Edits to a minibinder against a bis(5'-nucleosyl)-tetraphosphatase

The target was bis(5'-nucleosyl)-tetraphosphatase (symmetrical) from Bacillota.

Target sequence: MGYISEEARPDIVKRYSPERYEHVKNVVELADHLARLHRADSEKVYAAALLHDIAKDMKTEDMAAILEAAGIFIDKQYHTGNILHGPCAAVIAKKEYNIEDEEILNAIYYHSFGRAGMGLTEKIVFIADAAEKGRTYKNVTKIRKLMYNKLDEAVELSLDGTVYHVLSKGEVLYPVTAAALEYFKEQRIKD

Starting binder sequence: MEDDFMDDKERLKYLKKAREKYIEKEKELKKQGDSEDIKLMLYNAKFGKRYFARKIEKLEKKM

Predicted starting complex, target first:
């Protein structure tokens, strides 16, 4: 693969538990299919999908320490694994696996919470993570129907599901996710 | 929660309670000054209020 060396790939795979790697394999498979369908760069999508969850099973404190050492500021009220694992995975991808491509790094970074103006690689990895074949939550069926020909609507639906979940529990919503949802709504209405 | 298993009347009641929670959060935060932390919490409360108001409106149109 163009961005993952033959030597790096087994090392990346070994960092995942078997259960986590099964999810990652499913994400890679769906992301590759979506990349071909939507005419994205398949090599960038593969690299981002393979690496996206490399930090997922870390303690939140260790994620925060990695981000601080990299000069990445995220306010302490957002220090949860769900928010931090994307940014942390991007730092690991850059420092340990020599990923310098910004499209790949952004697709890893923002996969955990989205952003306004996500590029095509970012949207594909975001949706592949949300809708890979192992996912069984209720609205995944709607996302799967949209992702093949209405990718932005699939992203909006996935973001709305996250926002609904967080706000229904009375938890603090990450402003980047809020802005992402508003962006995709605005784009859809303008269409 | 999606609450797809609730009937529409139960879901509307749930959404109204969620919106009220954010109305009350906004009121309390407005009493606490203008620190950057308070501004951020106010943004979240106002967003939650508008978000659930939209969900209520959509459901009421369906009903």
């Amino acid at each position: 693969m163009g961005y993952i060396s033959e030597e790096a790939r087994p090392d990346i795979v070994k960092r995942y538990s078997p259960e986590r790697y099964e999810h990652v394999k499913n994400v890679v498979e769906l992301a590759d299919h979506l990349a071909r369908l939507h005419r994205a760069d398949s090599e960038k999508v593969y690299a981002a999908a393979l690496l996206h969850d490399i930090a997922k099973d870390m303690k939140t404190e260790d994620m925060a320490a990695i981000l601080e050492a990299a000069g990445i500021f995220i306010d302490k009220q957002y220090h949860t694994g769900n928010i931090l694992h994307g940014p942390c995975a991007a730092v690991i991808a850059k420092k340990e696996y020599n990923i310098e491509d910004e499209e790949i790094l952004n697709a890893i970074y923002y996969h955990s919470f989205g952003r306004a103006g996500m590029g095509l690689t970012e949207k594909i990895v975001f949706i592949a993570d949300a809708a890979e074949k192992g996912r069984t939550y209720k609205n995944v069926t709607k996302i799967r129907k949209l992702m093949y020909n209405k990718l932005d609507e699939a992203v909006e639906l996935s973001l709305d599901g996250t926002v609904y979940h967080v706000l229904s529990k009375g938890e603090v919503l990450y402003p980047v996710t809020a802005a992402a949802l508003e962006y995709f709504k605005e784009q859809r209405i303008k269409d | 929660m999606e609450d797809d298993f609730m009937d529409d009347k139960e879901r509307l009641k749930y959404l109204k309670k969620a919106r009220e929670k954010y109305i009350e959060k906004e009121k309390e935060l407005k009493k606490q000054g203008d620190s950057e932390d308070i501004k951020l919490m106010l943004y979240n409360a106002k967003f939650g209020k508008r978000y659930f108001a939209r969900k209520i409106e959509k459901l009421e149109k369906k009903m």

All structures and binding outcomes below were computed rather than measured.

In trial 1, the binder carrying aspartate 3 to glutamate and phenylalanine 47 to isoleucine was predicted to bind less well than the starting design. Phe47, in the binder's second helix, had packed against target Leu167, Leu173, Ala178 and Glu182, whereas isoleucine only grazed Leu173. Loop residue 3 kept its hydrogen bond and packing with target Tyr164, and binder Asn44 gained a hydrogen bond to target Tyr78. Loss of the broad aromatic ring was the likelier cause, although the edits were not separated.

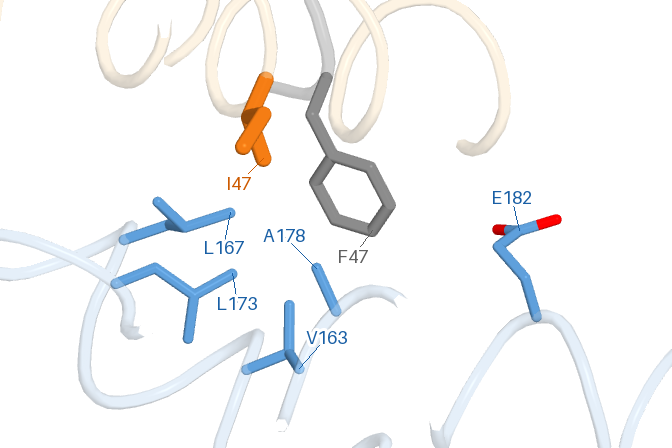
Phenylalanine 47 (gray) to isoleucine (orange), with target Val163, Leu167, Leu173, Ala178 and Glu182 in blue. The close-ups each come from a single predicted structure, whose polar contacts are dashed; the text counts only contacts that most of the models share.

Modeling of trial 2 suggested that, upon editing glutamate 2 to arginine and tyrosine 51 to methionine, the binder lost much of its affinity. Tyr51, in the second helix, had hydrogen-bonded to the side chain and backbone of target Asp160 while lying against Asp160, Val163, Tyr164 and Leu167. Methionine lost those bonds, and both it and binder Phe47 lost contact with Leu167, despite some new packing elsewhere. Loop residue 2 made no lasting contact in either form, which pointed tentatively to position 51.

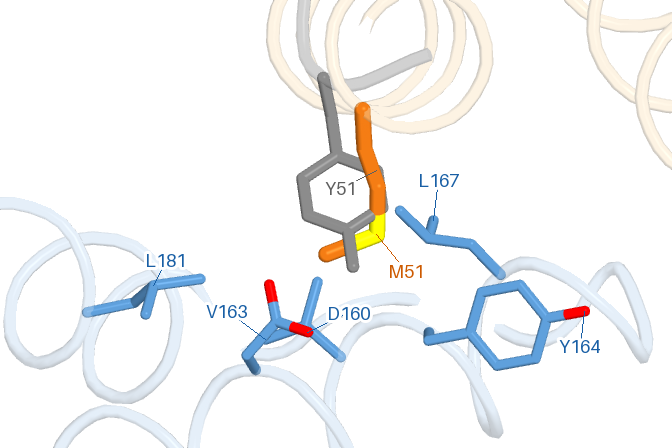
Tyrosine 51 to methionine, with target Asp160, Val163, Tyr164, Leu167 and Leu181.

In trial 3, phenylalanine 5 to tyrosine left the binder about as sticky toward the target in the prediction. This loop residue had made no stable contact, and with the added hydroxyl it merely brushed target Lys138.

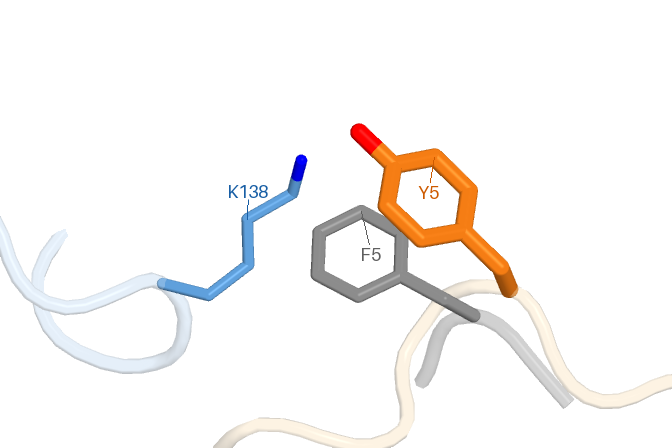
Phenylalanine 5 to tyrosine, with target Lys138.

Tyrosine 51 to asparagine, in trial 4, was predicted to make a far looser binder. The new residue could not be placed reliably, so its contacts were unknown. This single edit showed the importance of Tyr51: a short polar amide probably could neither cover the nonpolar face of the target helix nor reach target Asp160.

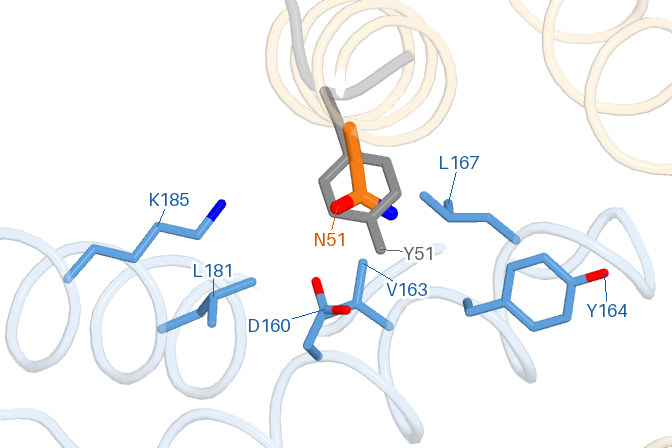
Tyrosine 51 to asparagine, with target Asp160, Val163, Tyr164, Leu167, Leu181 and Lys185.

For tyrosine 22 to histidine, in trial 5, the computed change in binding was a decrease. Like tyrosine, histidine at this first-helix position packed against target Leu167 and hydrogen-bonded to its backbone, while binder Asn44 gained packing with target Leu173. The contacts did not explain the loss.

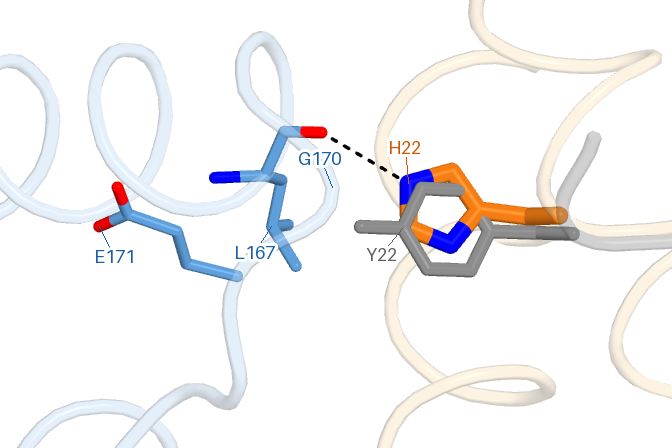
Tyrosine 22 to histidine, with target Leu167, Gly170 and Glu171.

Carrying methionine 1 to glycine, the binder of trial 6 was essentially unchanged in predicted binding. Only a glancing contact between its terminal loop and target Tyr164 disappeared.

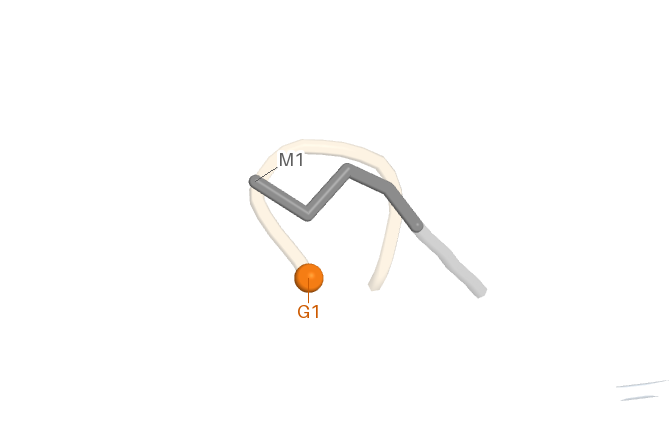
Methionine 1 to glycine, with the old binder laid onto the new pose and no target residue near enough to draw.

In trial 7, modeling suggested that tyrosine 22 to arginine and asparagine 44 to lysine together cost the binder a great deal of affinity. Binder Tyr22 and Asn44, one on each helix, had hydrogen-bonded to the target backbone at Leu167 and Leu173, respectively. Neither replacement could be positioned with confidence. Long, positively charged side chains may have fitted these sites poorly, but the share of each edit was unknown.

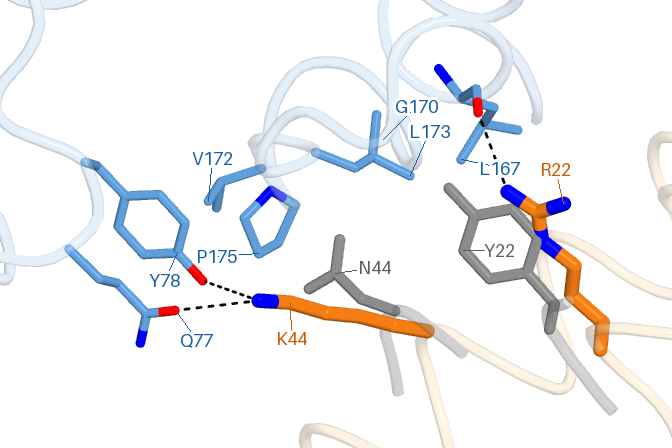
Tyrosine 22 to arginine and asparagine 44 to lysine, with target residues including Tyr78, Leu167 and Leu173.

In trial 8, aspartate 4 to phenylalanine and tyrosine 51 to phenylalanine rendered the modeled binder less sticky. Phe51 kept the ring's packing and also reached target Leu181, but without a hydroxyl it lost the hydrogen bonds to target Asp160. Loop residue 4 lost its contact with target Lys138, so either edit could have contributed. The drop was smaller than in the trials with methionine or asparagine at position 51, suggesting that the ring itself was valuable.

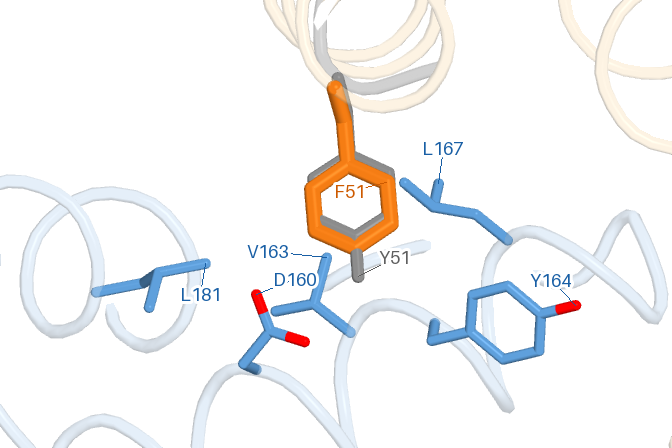
Tyrosine 51 to phenylalanine, with target Asp160, Val163, Tyr164, Leu167 and Leu181.

Glutamate 36 to histidine, in trial 9, was predicted to give a tighter binder than the starting design, until then the best design so far. Glu36, in the second helix, had no persistent partner, whereas histidine hydrogen-bonded to Asp75 in a target loop. A hydrogen-bond donor plausibly suited this acidic residue better than another negative charge did. The edit was carried forward.

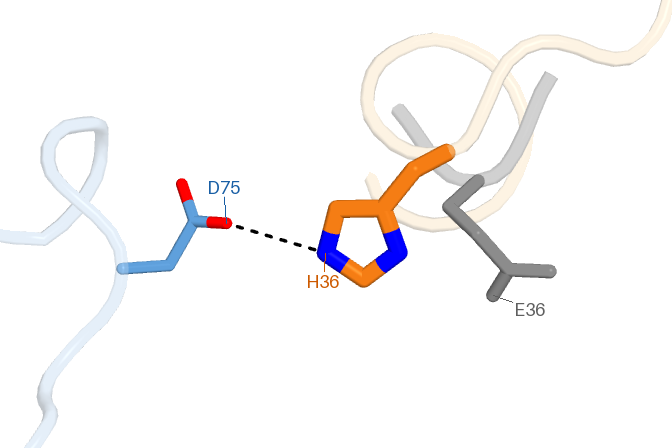
Glutamate 36 to histidine, with target Asp75.

With aspartate 37 to asparagine and arginine 54 to proline, both in the second helix, the binder of trial 10 was severely impaired in predicted binding relative to the best design so far. Position 37 exchanged an unfavorable closeness to target Asp75 for a hydrogen bond to Gln77. Position 54 lost its salt bridge with target Glu182, along with its proximity to the like-charged Lys185. Binder Tyr22 gained contacts with target Gly170 and Glu171, but binder His36 lost its bond to Asp75 and binder Leu40 its packing with Gln77. Proline, which lacks a backbone amide hydrogen, may have distorted the helix, though it was not tested alone.

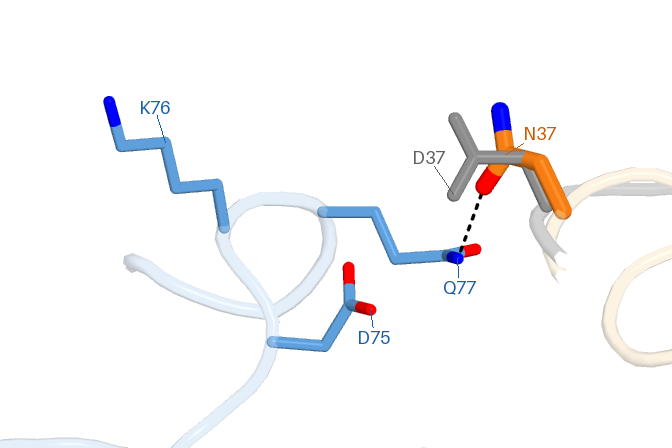
Aspartate 37 to asparagine, with target Asp75, Lys76 and Gln77.

Trial 11 applied methionine 1 to glycine to the His36 design, and modeling suggested that the binder retained its affinity. Here Met1 had rested against target Tyr164 and His165. Glycine did not, so that packing apparently contributed little.

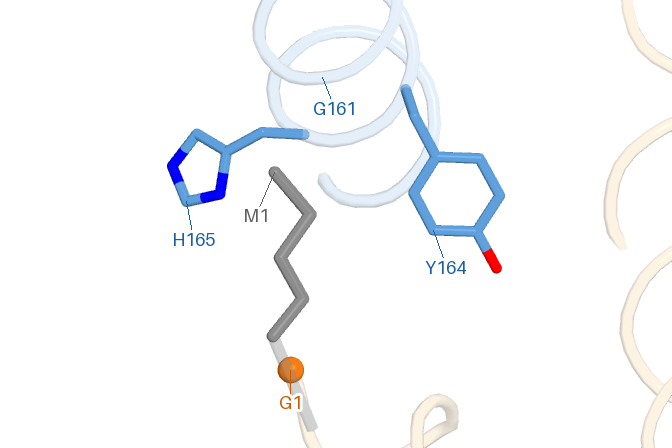
Methionine 1 to glycine, with target Gly161, Tyr164 and His165.

In trial 12, leucine 40 to glutamate made the binder less sticky in the prediction. Leu40, in the second helix, had nestled against target loop residues Asp75, Gln77 and Tyr78. Glutamate replaced this with a hydrogen bond to Tyr78, which probably could not repay the lost packing and the added negative charge near Asp75.

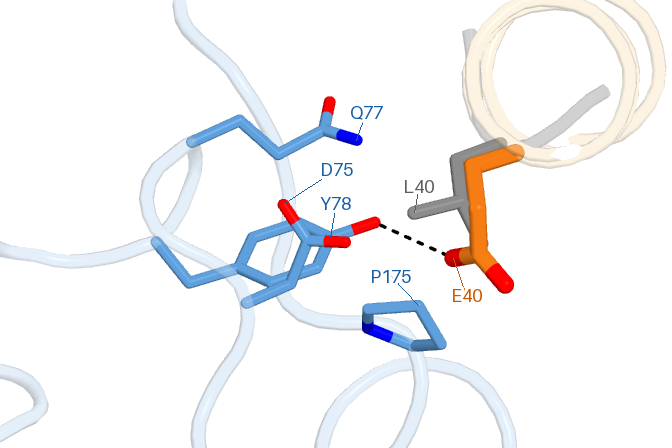
Leucine 40 to glutamate, with target Asp75, Gln77, Tyr78 and Pro175.

Tyrosine 14 to phenylalanine and alanine 18 to methionine, in trial 13, were predicted to make a tighter binder than the best design so far. Both lay in the first helix. Position 14 packed against target Ser168 with or without its hydroxyl, and Met18 now reached Ser168 as well, where alanine had made no lasting contact. The longer side chain may have filled a gap, but neither edit was isolated. Both were carried forward with His36.

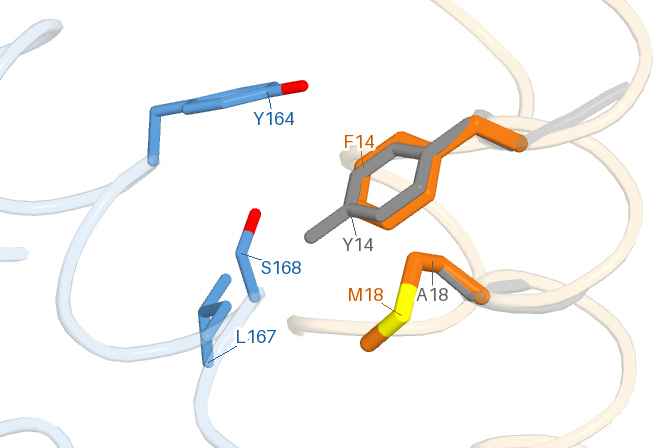
Tyrosine 14 to phenylalanine and alanine 18 to methionine, with target Tyr164, Leu167 and Ser168.

For isoleucine 38 to valine, in trial 14, the computed change in binding was negligible. Neither side chain at this second-helix position engaged the target consistently.

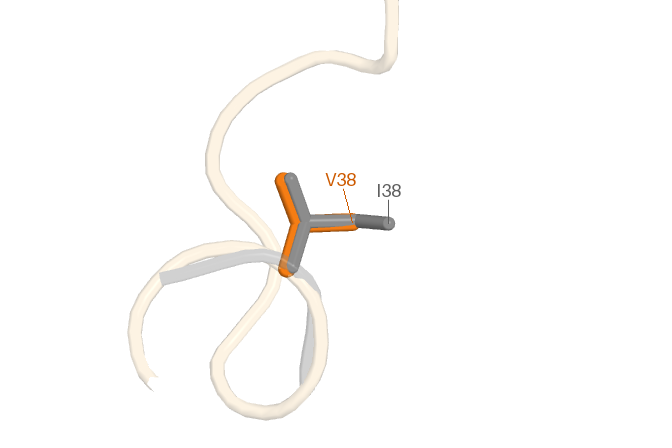
Isoleucine 38 to valine, with no target residue near enough to draw.

Carrying methionine 1 to glycine, the binder of trial 15 was about level in predicted binding with the best design so far. In this background, the terminal residue held no stable contact before or after the edit.

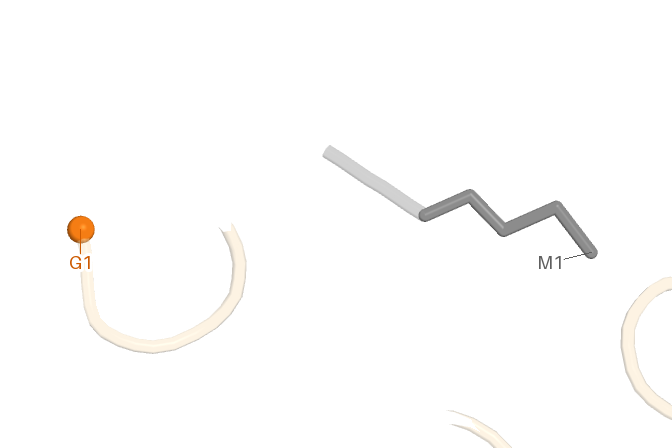
Methionine 1 to glycine, with the old binder superimposed on the new pose and no target residue close enough to show.

Modeling of trial 16 suggested that, upon editing arginine 11 to phenylalanine, the binder kept about the same affinity. Arg11, in the first helix, had no regular partner, whereas the new ring and binder Phe14 both settled against target Tyr164. The contacts did not explain why this extra packing brought no benefit.

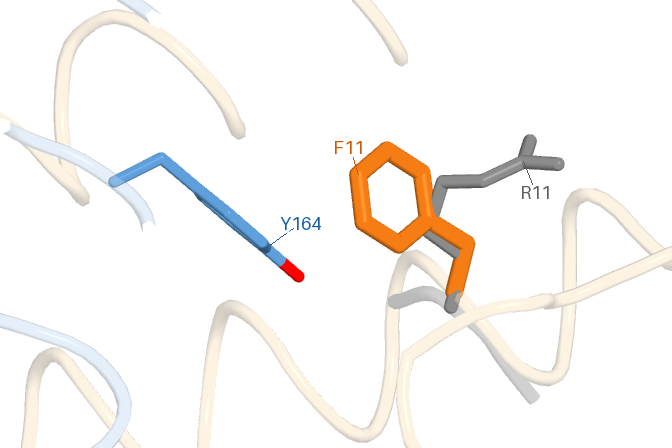
Arginine 11 to phenylalanine, with target Tyr164.

In trial 17, aspartate 3 to glutamate and leucine 15 to valine rendered the modeled binder no more or less sticky. Loop residue 3 lost a faint contact with target Tyr164, and first-helix residue 15 continued to skim it. New packing of binder Met1 with target His165, and of binder Phe14 with Tyr164, made no evident difference.

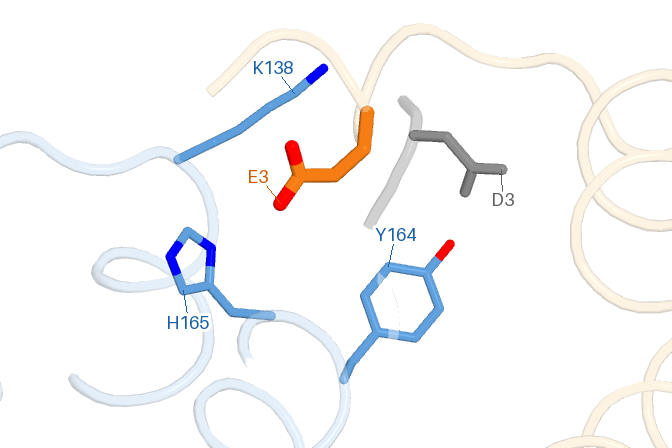
Aspartate 3 to glutamate, with target Lys138, Tyr164 and His165.

Tyrosine 43 to phenylalanine and lysine 58 to glutamate, in trial 18, were predicted to make the binder neither tighter nor looser. Both lay in the second helix. Phe43 kept the packing against target Pro175 and extended it to Ala178, suggesting that the hydroxyl was dispensable. Glu58 only grazed target Lys185, where the lysine it replaced had made no stable contact.

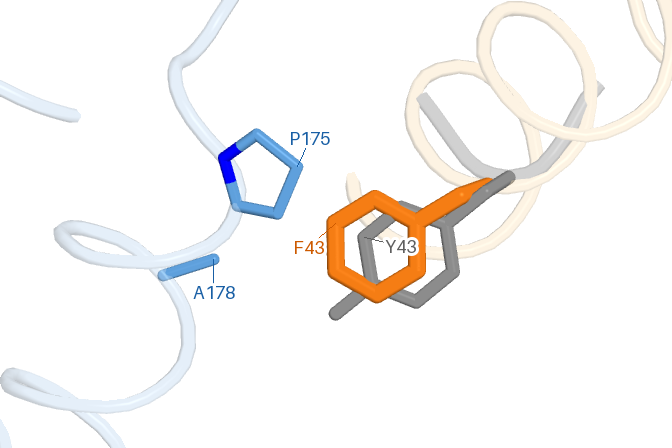
Tyrosine 43 to phenylalanine, with target Pro175 and Ala178.

The best design overall came from trial 13 and combined tyrosine 14 to phenylalanine, alanine 18 to methionine and glutamate 36 to histidine. It was predicted to bind far better than the starting design, and its interface was modeled with confidence.

Final binder sequence: MEDDFMDDKERLKFLKKMREKYIEKEKELKKQGDSHDIKLMLYNAKFGKRYFARKIEKLEKKM

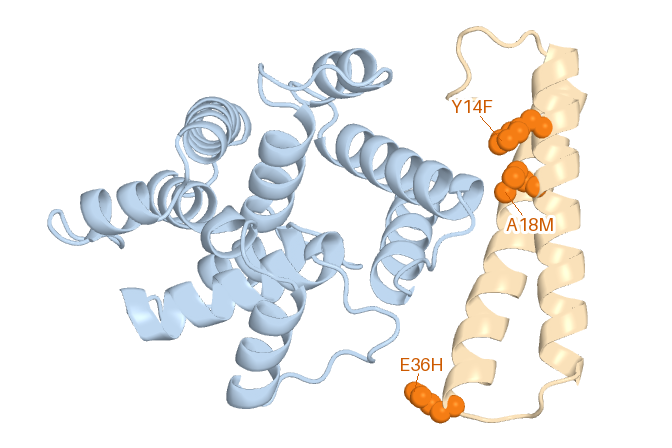
The final complex, with the target in pale blue, the binder in pale orange and side chains that differ from the start as orange spheres.

The predictions favored large aromatic side chains on the binder's second helix, covering the nonpolar target surface around Val163, Tyr164, Leu167 and Leu173. Tyrosine did best at binder position 51, where it combined packing with hydrogen bonds to target Asp160, and phenylalanine appeared preferable to isoleucine at 47. Around this core, the favored binder had tyrosine rather than histidine at 22, either tyrosine or phenylalanine at 43, leucine at 40 against the target's Asp75 to Tyr78 loop, and histidine at 36 bonding to Asp75. Binder Phe14 and Met18 were favored as a pair beside target Ser168. Binder Asn44 bonded to the target backbone, Phe52 added packing, and Arg54 and Lys55 formed salt bridges with target Glu182 and Asp160, although none of these was tested alone.

The predictions disfavored removing the ring at binder position 51 or placing glutamate at 40. Designs that included isoleucine at 47, positive charges at both 22 and 44, or proline at 54 alongside asparagine at 37 also fared worse. The edits at binder positions 1, 5, 11, 15, 38 and 58 offered little predicted gain, even when they added contacts.